# Nanobody substitutions against Endonuclease IV

The target is bacterial Endonuclease IV.

Target sequence: MKYVGAHVSASGGLANAAIRAAEIEATAFALFTKNQRQWRAAPLSDETIAEFKAACEKYHFGPGQILPHDSYLINLGHPVEEALEKSRDAFIDEMTRCQQLGLTLLNFHPGSHLQQIPEEECLARIAESINIALAKTEGVTAVIENTAGQGSNLGFKFEHLAAIIDGVGR

Starting nanobody, numbered sequentially along the chain: QVQLQESGGGLVQPGGSLRLSCIASGRTEDILFTGWFRQVPGKERTFVSGILNDDDDPYYVNSVKGRFTISRDRAKNTVYLQMNSLKPEDTAVYYCAAGFSGPGYDYWGQGTQVTVSS

All structures and binding changes here are computed predictions, not laboratory measurements.

## Y59Q

Is Y59Q, in the binder's CDR2, predicted to favour binding or disfavour it?

Result: It is predicted to disfavour it. Tyr59 rests against the target's Val80, Glu82 and Ala83. Gln59 hydrogen-bonds to His78 but, of the old partners, keeps only Ala83, and the binder's Asp54 loses contact with the target's Gln38 and the Trp39 backbone. A slim amide probably covers this patch less well than a ring. The starting design remains the template, the best design so far, on which each candidate is built.

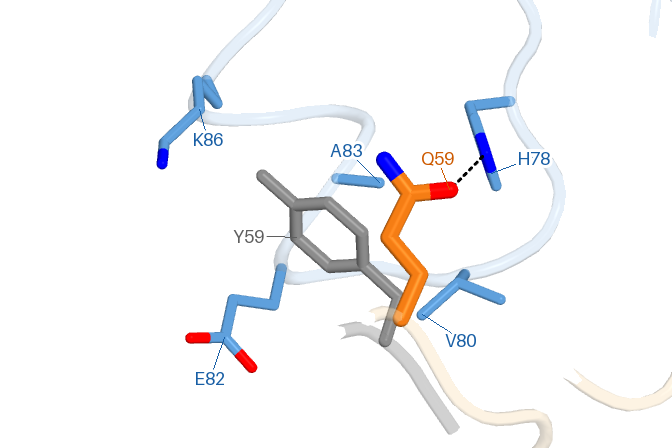
Y59Q beside target His78, Val80, Glu82, Ala83 and Lys86, with the old side chain gray, the new one orange and target residues blue. Dashes in these pictures mark polar contacts in a single prediction; some don't hold up in repeat predictions, and the text doesn't count them.

## P58T

With P58T, also in CDR2, is the binder expected to become less sticky toward the target?

Result: No, it is predicted to become stickier, and this candidate becomes the template. Neither Pro58 nor Thr58 touches the target consistently, and the binder's Phe47 stops packing against the target's Gln116, so contacts do not explain the gain. Removing proline's backbone constraint may let CDR2 settle more comfortably.

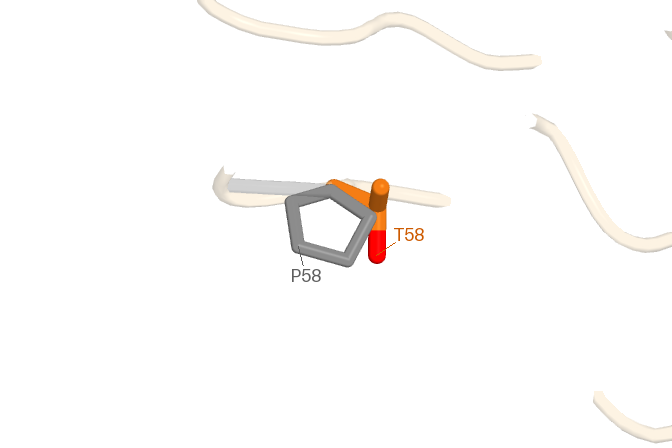
P58T, with no target residue near enough to draw.

## D54L

Could D54L, in CDR2, give the binder a tighter predicted hold?

Result: No, the modelled hold is much looser, and the template stays. Asp54 lies against the target's Gln38 and Trp39 and hydrogen-bonds to the Trp39 backbone. Leu54 gives all this up and leans on Arg37. Its side chain cannot hydrogen-bond, which probably costs CDR2 an anchor on this target loop.

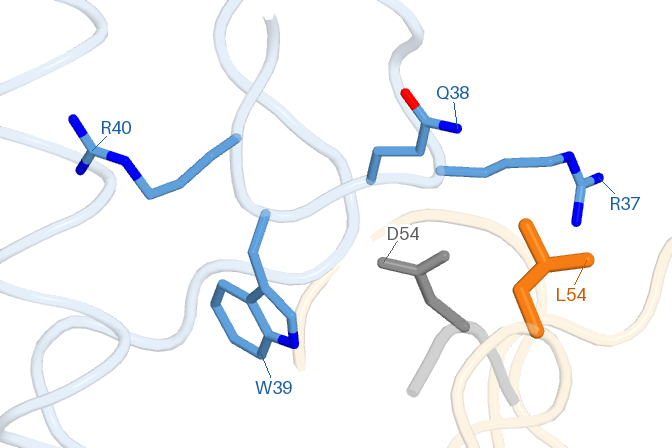
D54L beside target Arg37, Gln38, Trp39 and Arg40.

## L32Y

Is the L32Y candidate, altered in CDR1, predicted to bind more strongly?

Result: No, it is predicted to bind far more weakly and is dropped. Leu32 nestles among the target's Arg37, Tyr72 and Leu73. The candidate has no reliable placement, so its contacts are unknown, but tyrosine may be too long or too polar for this spot.

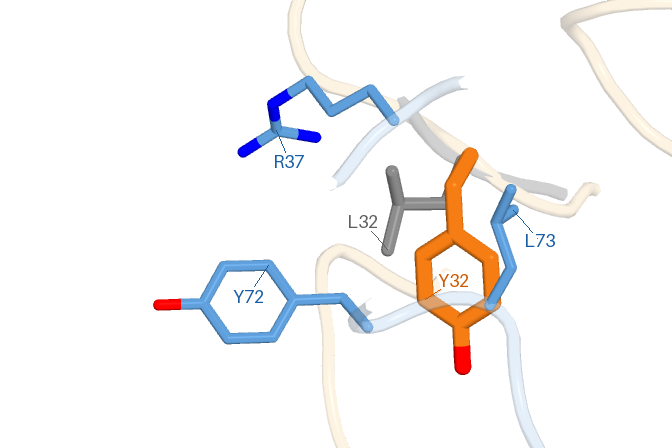
L32Y overlaid on the template's pose, beside target Arg37, Tyr72 and Leu73.

## D54L and D57E

With D54L and D57E together in CDR2, is predicted binding tightened or loosened?

Result: Greatly loosened in the model, so neither is kept. Glu57 preserves the salt bridge that Asp57 makes with the target's Lys86 and also packs against that lysine. Leu54 touches Gln38 but again lacks the bond to the Trp39 backbone. D54L alone is enough for a large loss, and the longer acid at 57 does not rescue it.

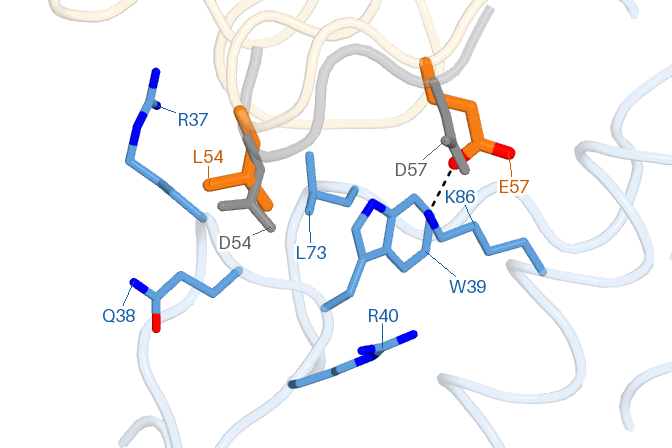
D54L and D57E beside target Arg37, Gln38, Trp39, Arg40, Leu73 and Lys86.

## F100Y

Does the model suggest that F100Y, in CDR3, favours binding or disfavours it?

Result: Neither, it seems, and the template keeps Phe100. Both residues hydrogen-bond to the target's Arg37 through their backbone. The added hydroxyl finds no steady target partner, which probably explains why so little changes.

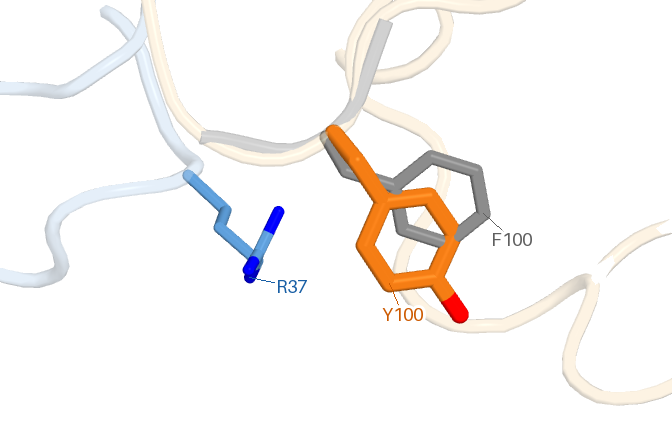
F100Y beside target Arg37.

## Y59L and G102Y

Are Y59L in CDR2 and G102Y in CDR3 expected to make the binder less sticky?

Result: Yes, it is predicted to be far less sticky, and both are discarded. In the template, Tyr59 covers the target's Val80, Glu82 and Ala83, while Gly102 only grazes Tyr72 and His109. No dependable pose emerges for the candidate. Losing a ring at 59 or crowding one in at 102 could be responsible, and the pair cannot tell us which.

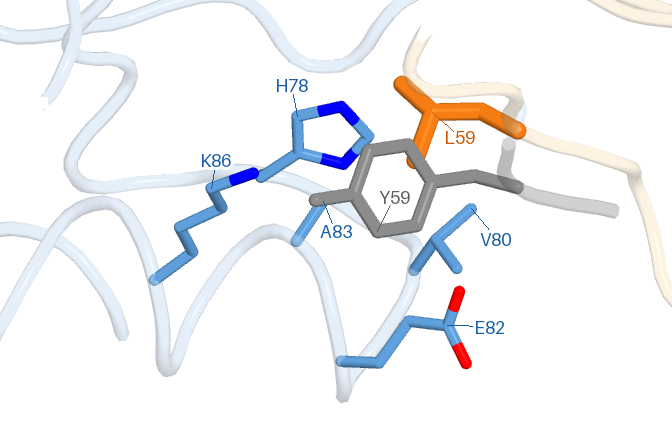
Y59L beside target His78, Val80, Glu82, Ala83 and Lys86.

## D54S and Y105E

Could D54S in CDR2, with Y105E in CDR3, tighten the modelled hold?

Result: No, the predicted hold is far looser, leaving the template unchanged. The candidate's position on the target is uncertain. Serine may be too short to reach the target's Trp39 backbone as Asp54 does, and glutamate puts a charge where Tyr105 meets the target's hydrophobic Leu114. Either could contribute.

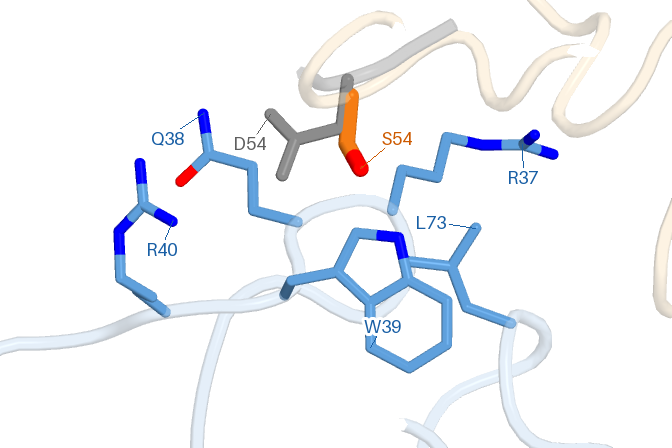
D54S overlaid on the template's pose, beside target Arg37, Gln38, Trp39, Arg40 and Leu73.

## P103V

Is the P103V candidate, altered in CDR3, predicted to bind more strongly?

Result: No, predicted binding is much weaker, so Pro103 stays. Proline fits against the target's Asn75, His109, Gly111 and Ser112. Val103 loses Asn75 and Ser112, though it gains packing and a backbone hydrogen bond with Asn153. The binder's Gly102 also bonds to the Tyr72 backbone, while Phe100 lets go of Arg37. Proline's rigid ring probably sets a loop shape that matters more than these new bonds.

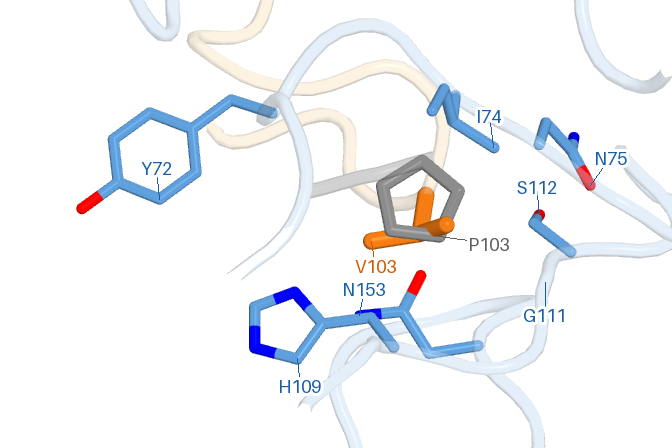
P103V beside target Tyr72, Ile74, Asn75, His109, Gly111, Ser112 and Asn153.

## D54Q

With D54Q in CDR2, is modelled binding tightened or loosened?

Result: Loosened, by the look of the prediction, though less than with leucine, and Asp54 is retained. Gln54 keeps the contact with the target's Gln38 and the bond to the Trp39 backbone, but loses the packing against Trp39. The hydrogen bond therefore seems to be only part of the requirement. Aspartate's shorter reach, or its negative charge near the target's Arg37 and Arg40, may be the rest.

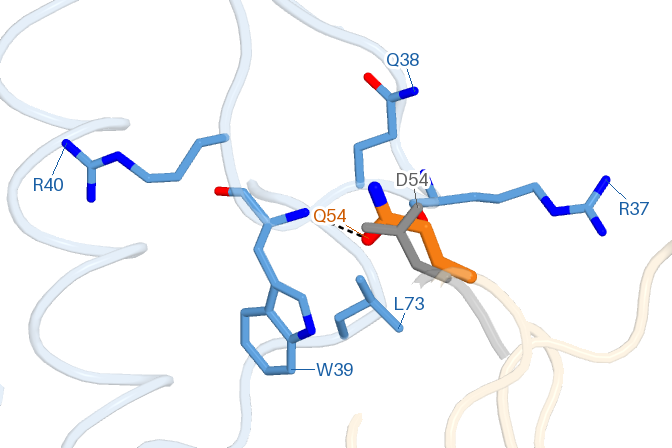
D54Q beside target Arg37, Gln38, Trp39, Arg40 and Leu73.

## Y105M

Is Y105M, in CDR3, expected to favour binding or disfavour it?

Result: It strongly disfavours predicted binding and is set aside. Tyr105 sits against the target's Leu114, which Met105 only brushes. The binder's framework Glu44 also loses a hydrogen bond to the target's Gln115. Being hydrophobic is apparently not enough here, and flexible methionine may fail to stay seated on the leucine.

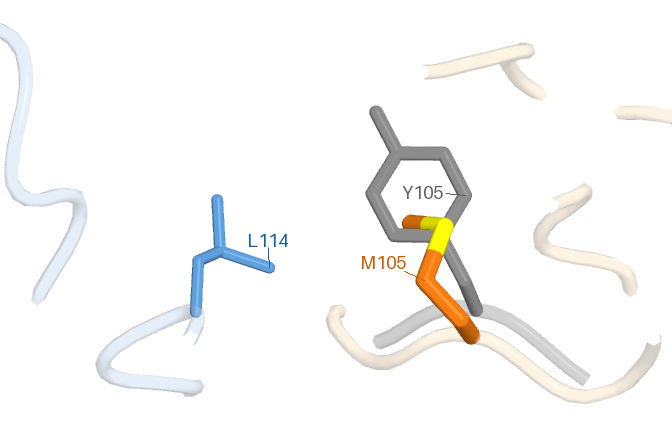
Y105M beside target Leu114.

## G102Y and G104L

With G102Y and G104L in CDR3, does the modelled binder become less sticky?

Result: Yes, far less sticky by prediction, and the template keeps both glycines. Gly102 skims the target's Tyr72 and His109, and the Gly104 backbone bonds to Asn153. The candidate cannot be placed with confidence. Bulky side chains may crowd the target or distort the turn around the binder's Pro103, but neither substitution is tested alone.

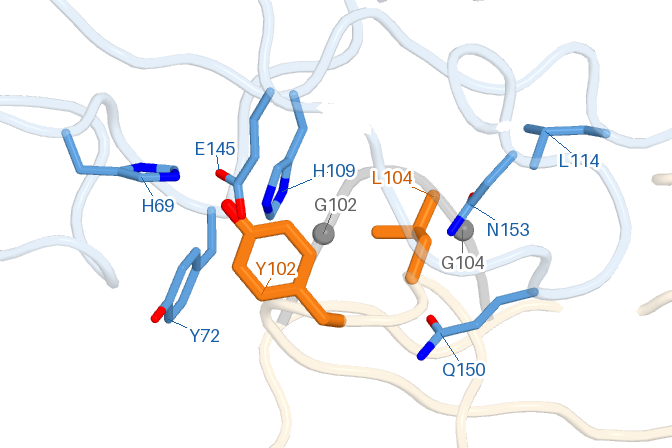
G102Y and G104L overlaid on the template's pose, beside target His69, Tyr72, His109, Leu114, Glu145, Gln150 and Asn153.

## D30Y

Could D30Y, in CDR1, give a tighter predicted hold?

Result: No, the computed hold stays similar, and Asp30 remains. Tyr30 keeps the backbone hydrogen bond to the target's Arg37 and adds packing against it. That packing may merely offset the loss of a negative charge near the arginine, or the side chain may matter little.

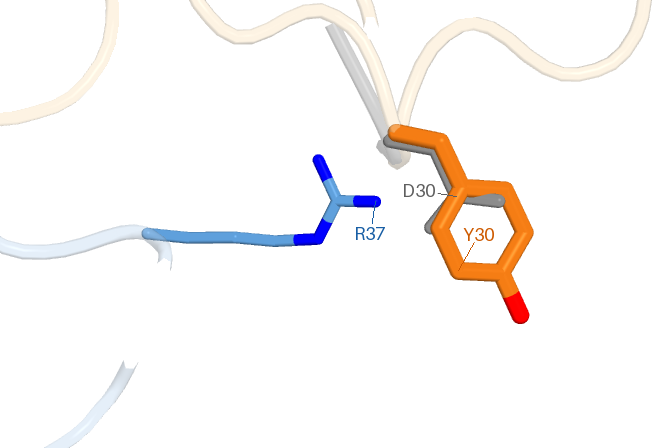
D30Y beside target Arg37.

## L52V and S101T

Is the candidate with L52V in CDR2 and S101T in CDR3 predicted to bind more strongly?

Result: Yes, it appears stronger in the model and becomes the template. Val52 keeps Leu52's contact with the target's Trp39 but no longer reaches Lys86. Where Ser101 only skirts the target's Tyr72 and His109, Thr101 makes a backbone hydrogen bond to His109, and the binder's Pro103 now also touches Asn153. Branched threonine may steady CDR3, although neither substitution can be credited separately.

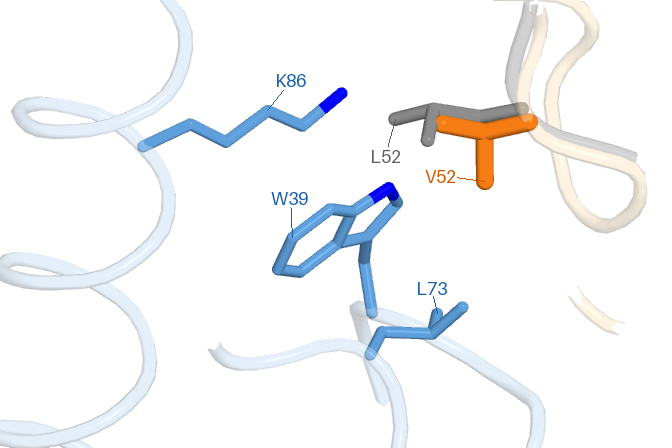
L52V beside target Trp39, Leu73 and Lys86.

## P103V and G104I

With P103V and G104I in CDR3, is predicted binding tightened or loosened?

Result: Sharply loosened in the model, and both are rejected. Val103 gains a backbone bond to the target's Ser112 but loses proline's contacts with His109 and Asn153. Ile104 packs against Asn153 in place of glycine's backbone bond. The binder's Thr101 also loses its bond to His109. The loop seems to reseat, and since P103V fares badly alone, the share due to G104I is unclear.

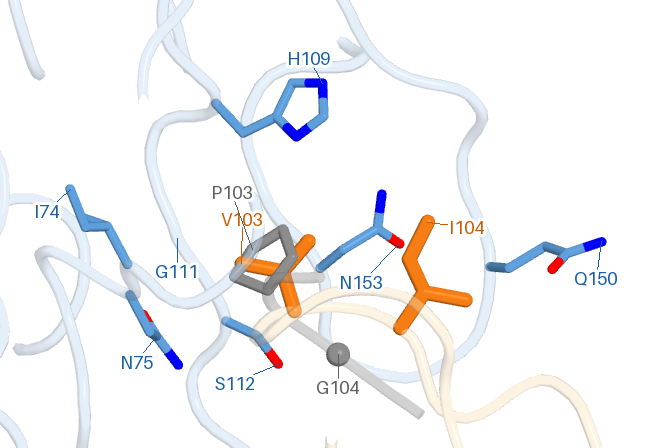
P103V and G104I beside target Ile74, Asn75, His109, Gly111, Ser112, Gln150 and Asn153.

## V52Y

Is V52Y, in CDR2, predicted to favour binding or disfavour it?

Result: It is predicted to favour it, and this candidate becomes the template. Val52 packs only against the target's Trp39, whereas Tyr52 spans Trp39 and the helical Lys86. The binder's Tyr59 meanwhile trades the target's Glu82 for His78. The original leucine also touches Trp39 and Lys86, so reach may not be the whole explanation. A flat ring plausibly suits both tryptophan and lysine's long chain.

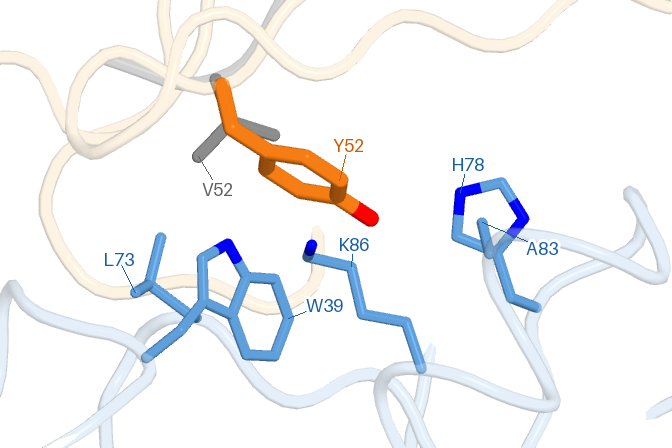
V52Y beside target Trp39, Leu73, His78, Ala83 and Lys86.

## T101V and Y105I

Are T101V and Y105I, both in CDR3, expected to make the binder less sticky?

Result: No, it is predicted to be about equally sticky, so the template stands. Val101 exchanges the backbone bond to the target's His109 for packing against Tyr72, and Ile105 stays seated on Leu114. The backbones of the binder's Asp30 and Phe100 regain bonds to Arg37, while some framework contacts with the target's Gln115 and Gln116 disappear. Gains and losses may cancel. At least alongside Val101, position 105 does not need a ring.

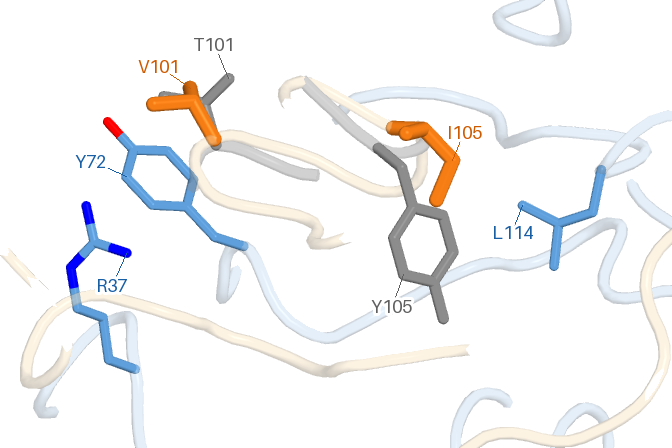
T101V and Y105I beside target Arg37, Tyr72 and Leu114.

## The final design

The best design overall carries L52Y (by way of valine), P58T and S101T. It is predicted to bind far better than the start, with a confidently modelled interface.

Final sequence: QVQLQESGGGLVQPGGSLRLSCIASGRTEDILFTGWFRQVPGKERTFVSGIYNDDDDTYYVNSVKGRFTISRDRAKNTVYLQMNSLKPEDTAVYYCAAGFTGPGYDYWGQGTQVTVSS

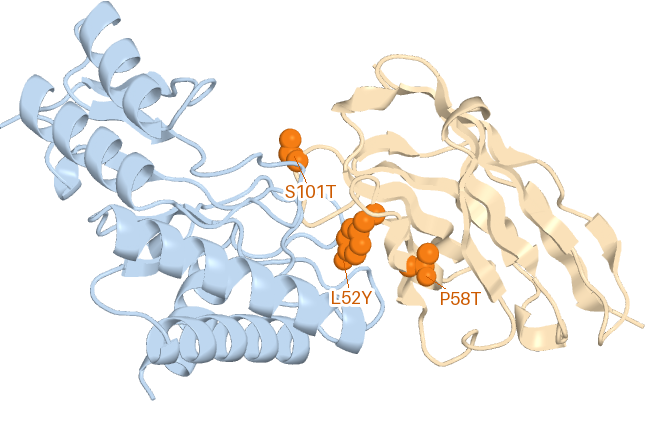
The final complex, with the target pale blue, the binder pale orange and side chains that differ from the start as orange spheres.

## What this target wants from a binder

In CDR2, the predictions favour tyrosine at 52 between the target's Trp39 and Lys86, aspartate at 54 against the Trp39 backbone, and tyrosine at 59 over His78, Val80 and Ala83. Threonine is preferred to proline at 58, apparently indirectly. The binder's Asp55 and Asp57 pair with the target's Lys86, and its Lys65 with Glu82, though these charges are never removed to test them.

Elsewhere, the predictions favour a compact hydrophobic residue at 32 and a CDR3 turn of Gly102, Pro103 and Gly104 against the target's His109, Gly111, Ser112 and Asn153. Threonine at 101 is favoured only as part of a pair. Position 105 appears to need a side chain that stays packed on the target's Leu114, which the binder's framework Phe37 and Phe47 also touch. Positions 30 and 100 tolerate tyrosine without a clear gain.

The predictions argue against replacing Asp54 or Pro103, and against tyrosine at 32, glutamine at 59 and methionine at 105. Bulk at 102 or 104 also looks risky, although that evidence comes only from paired substitutions.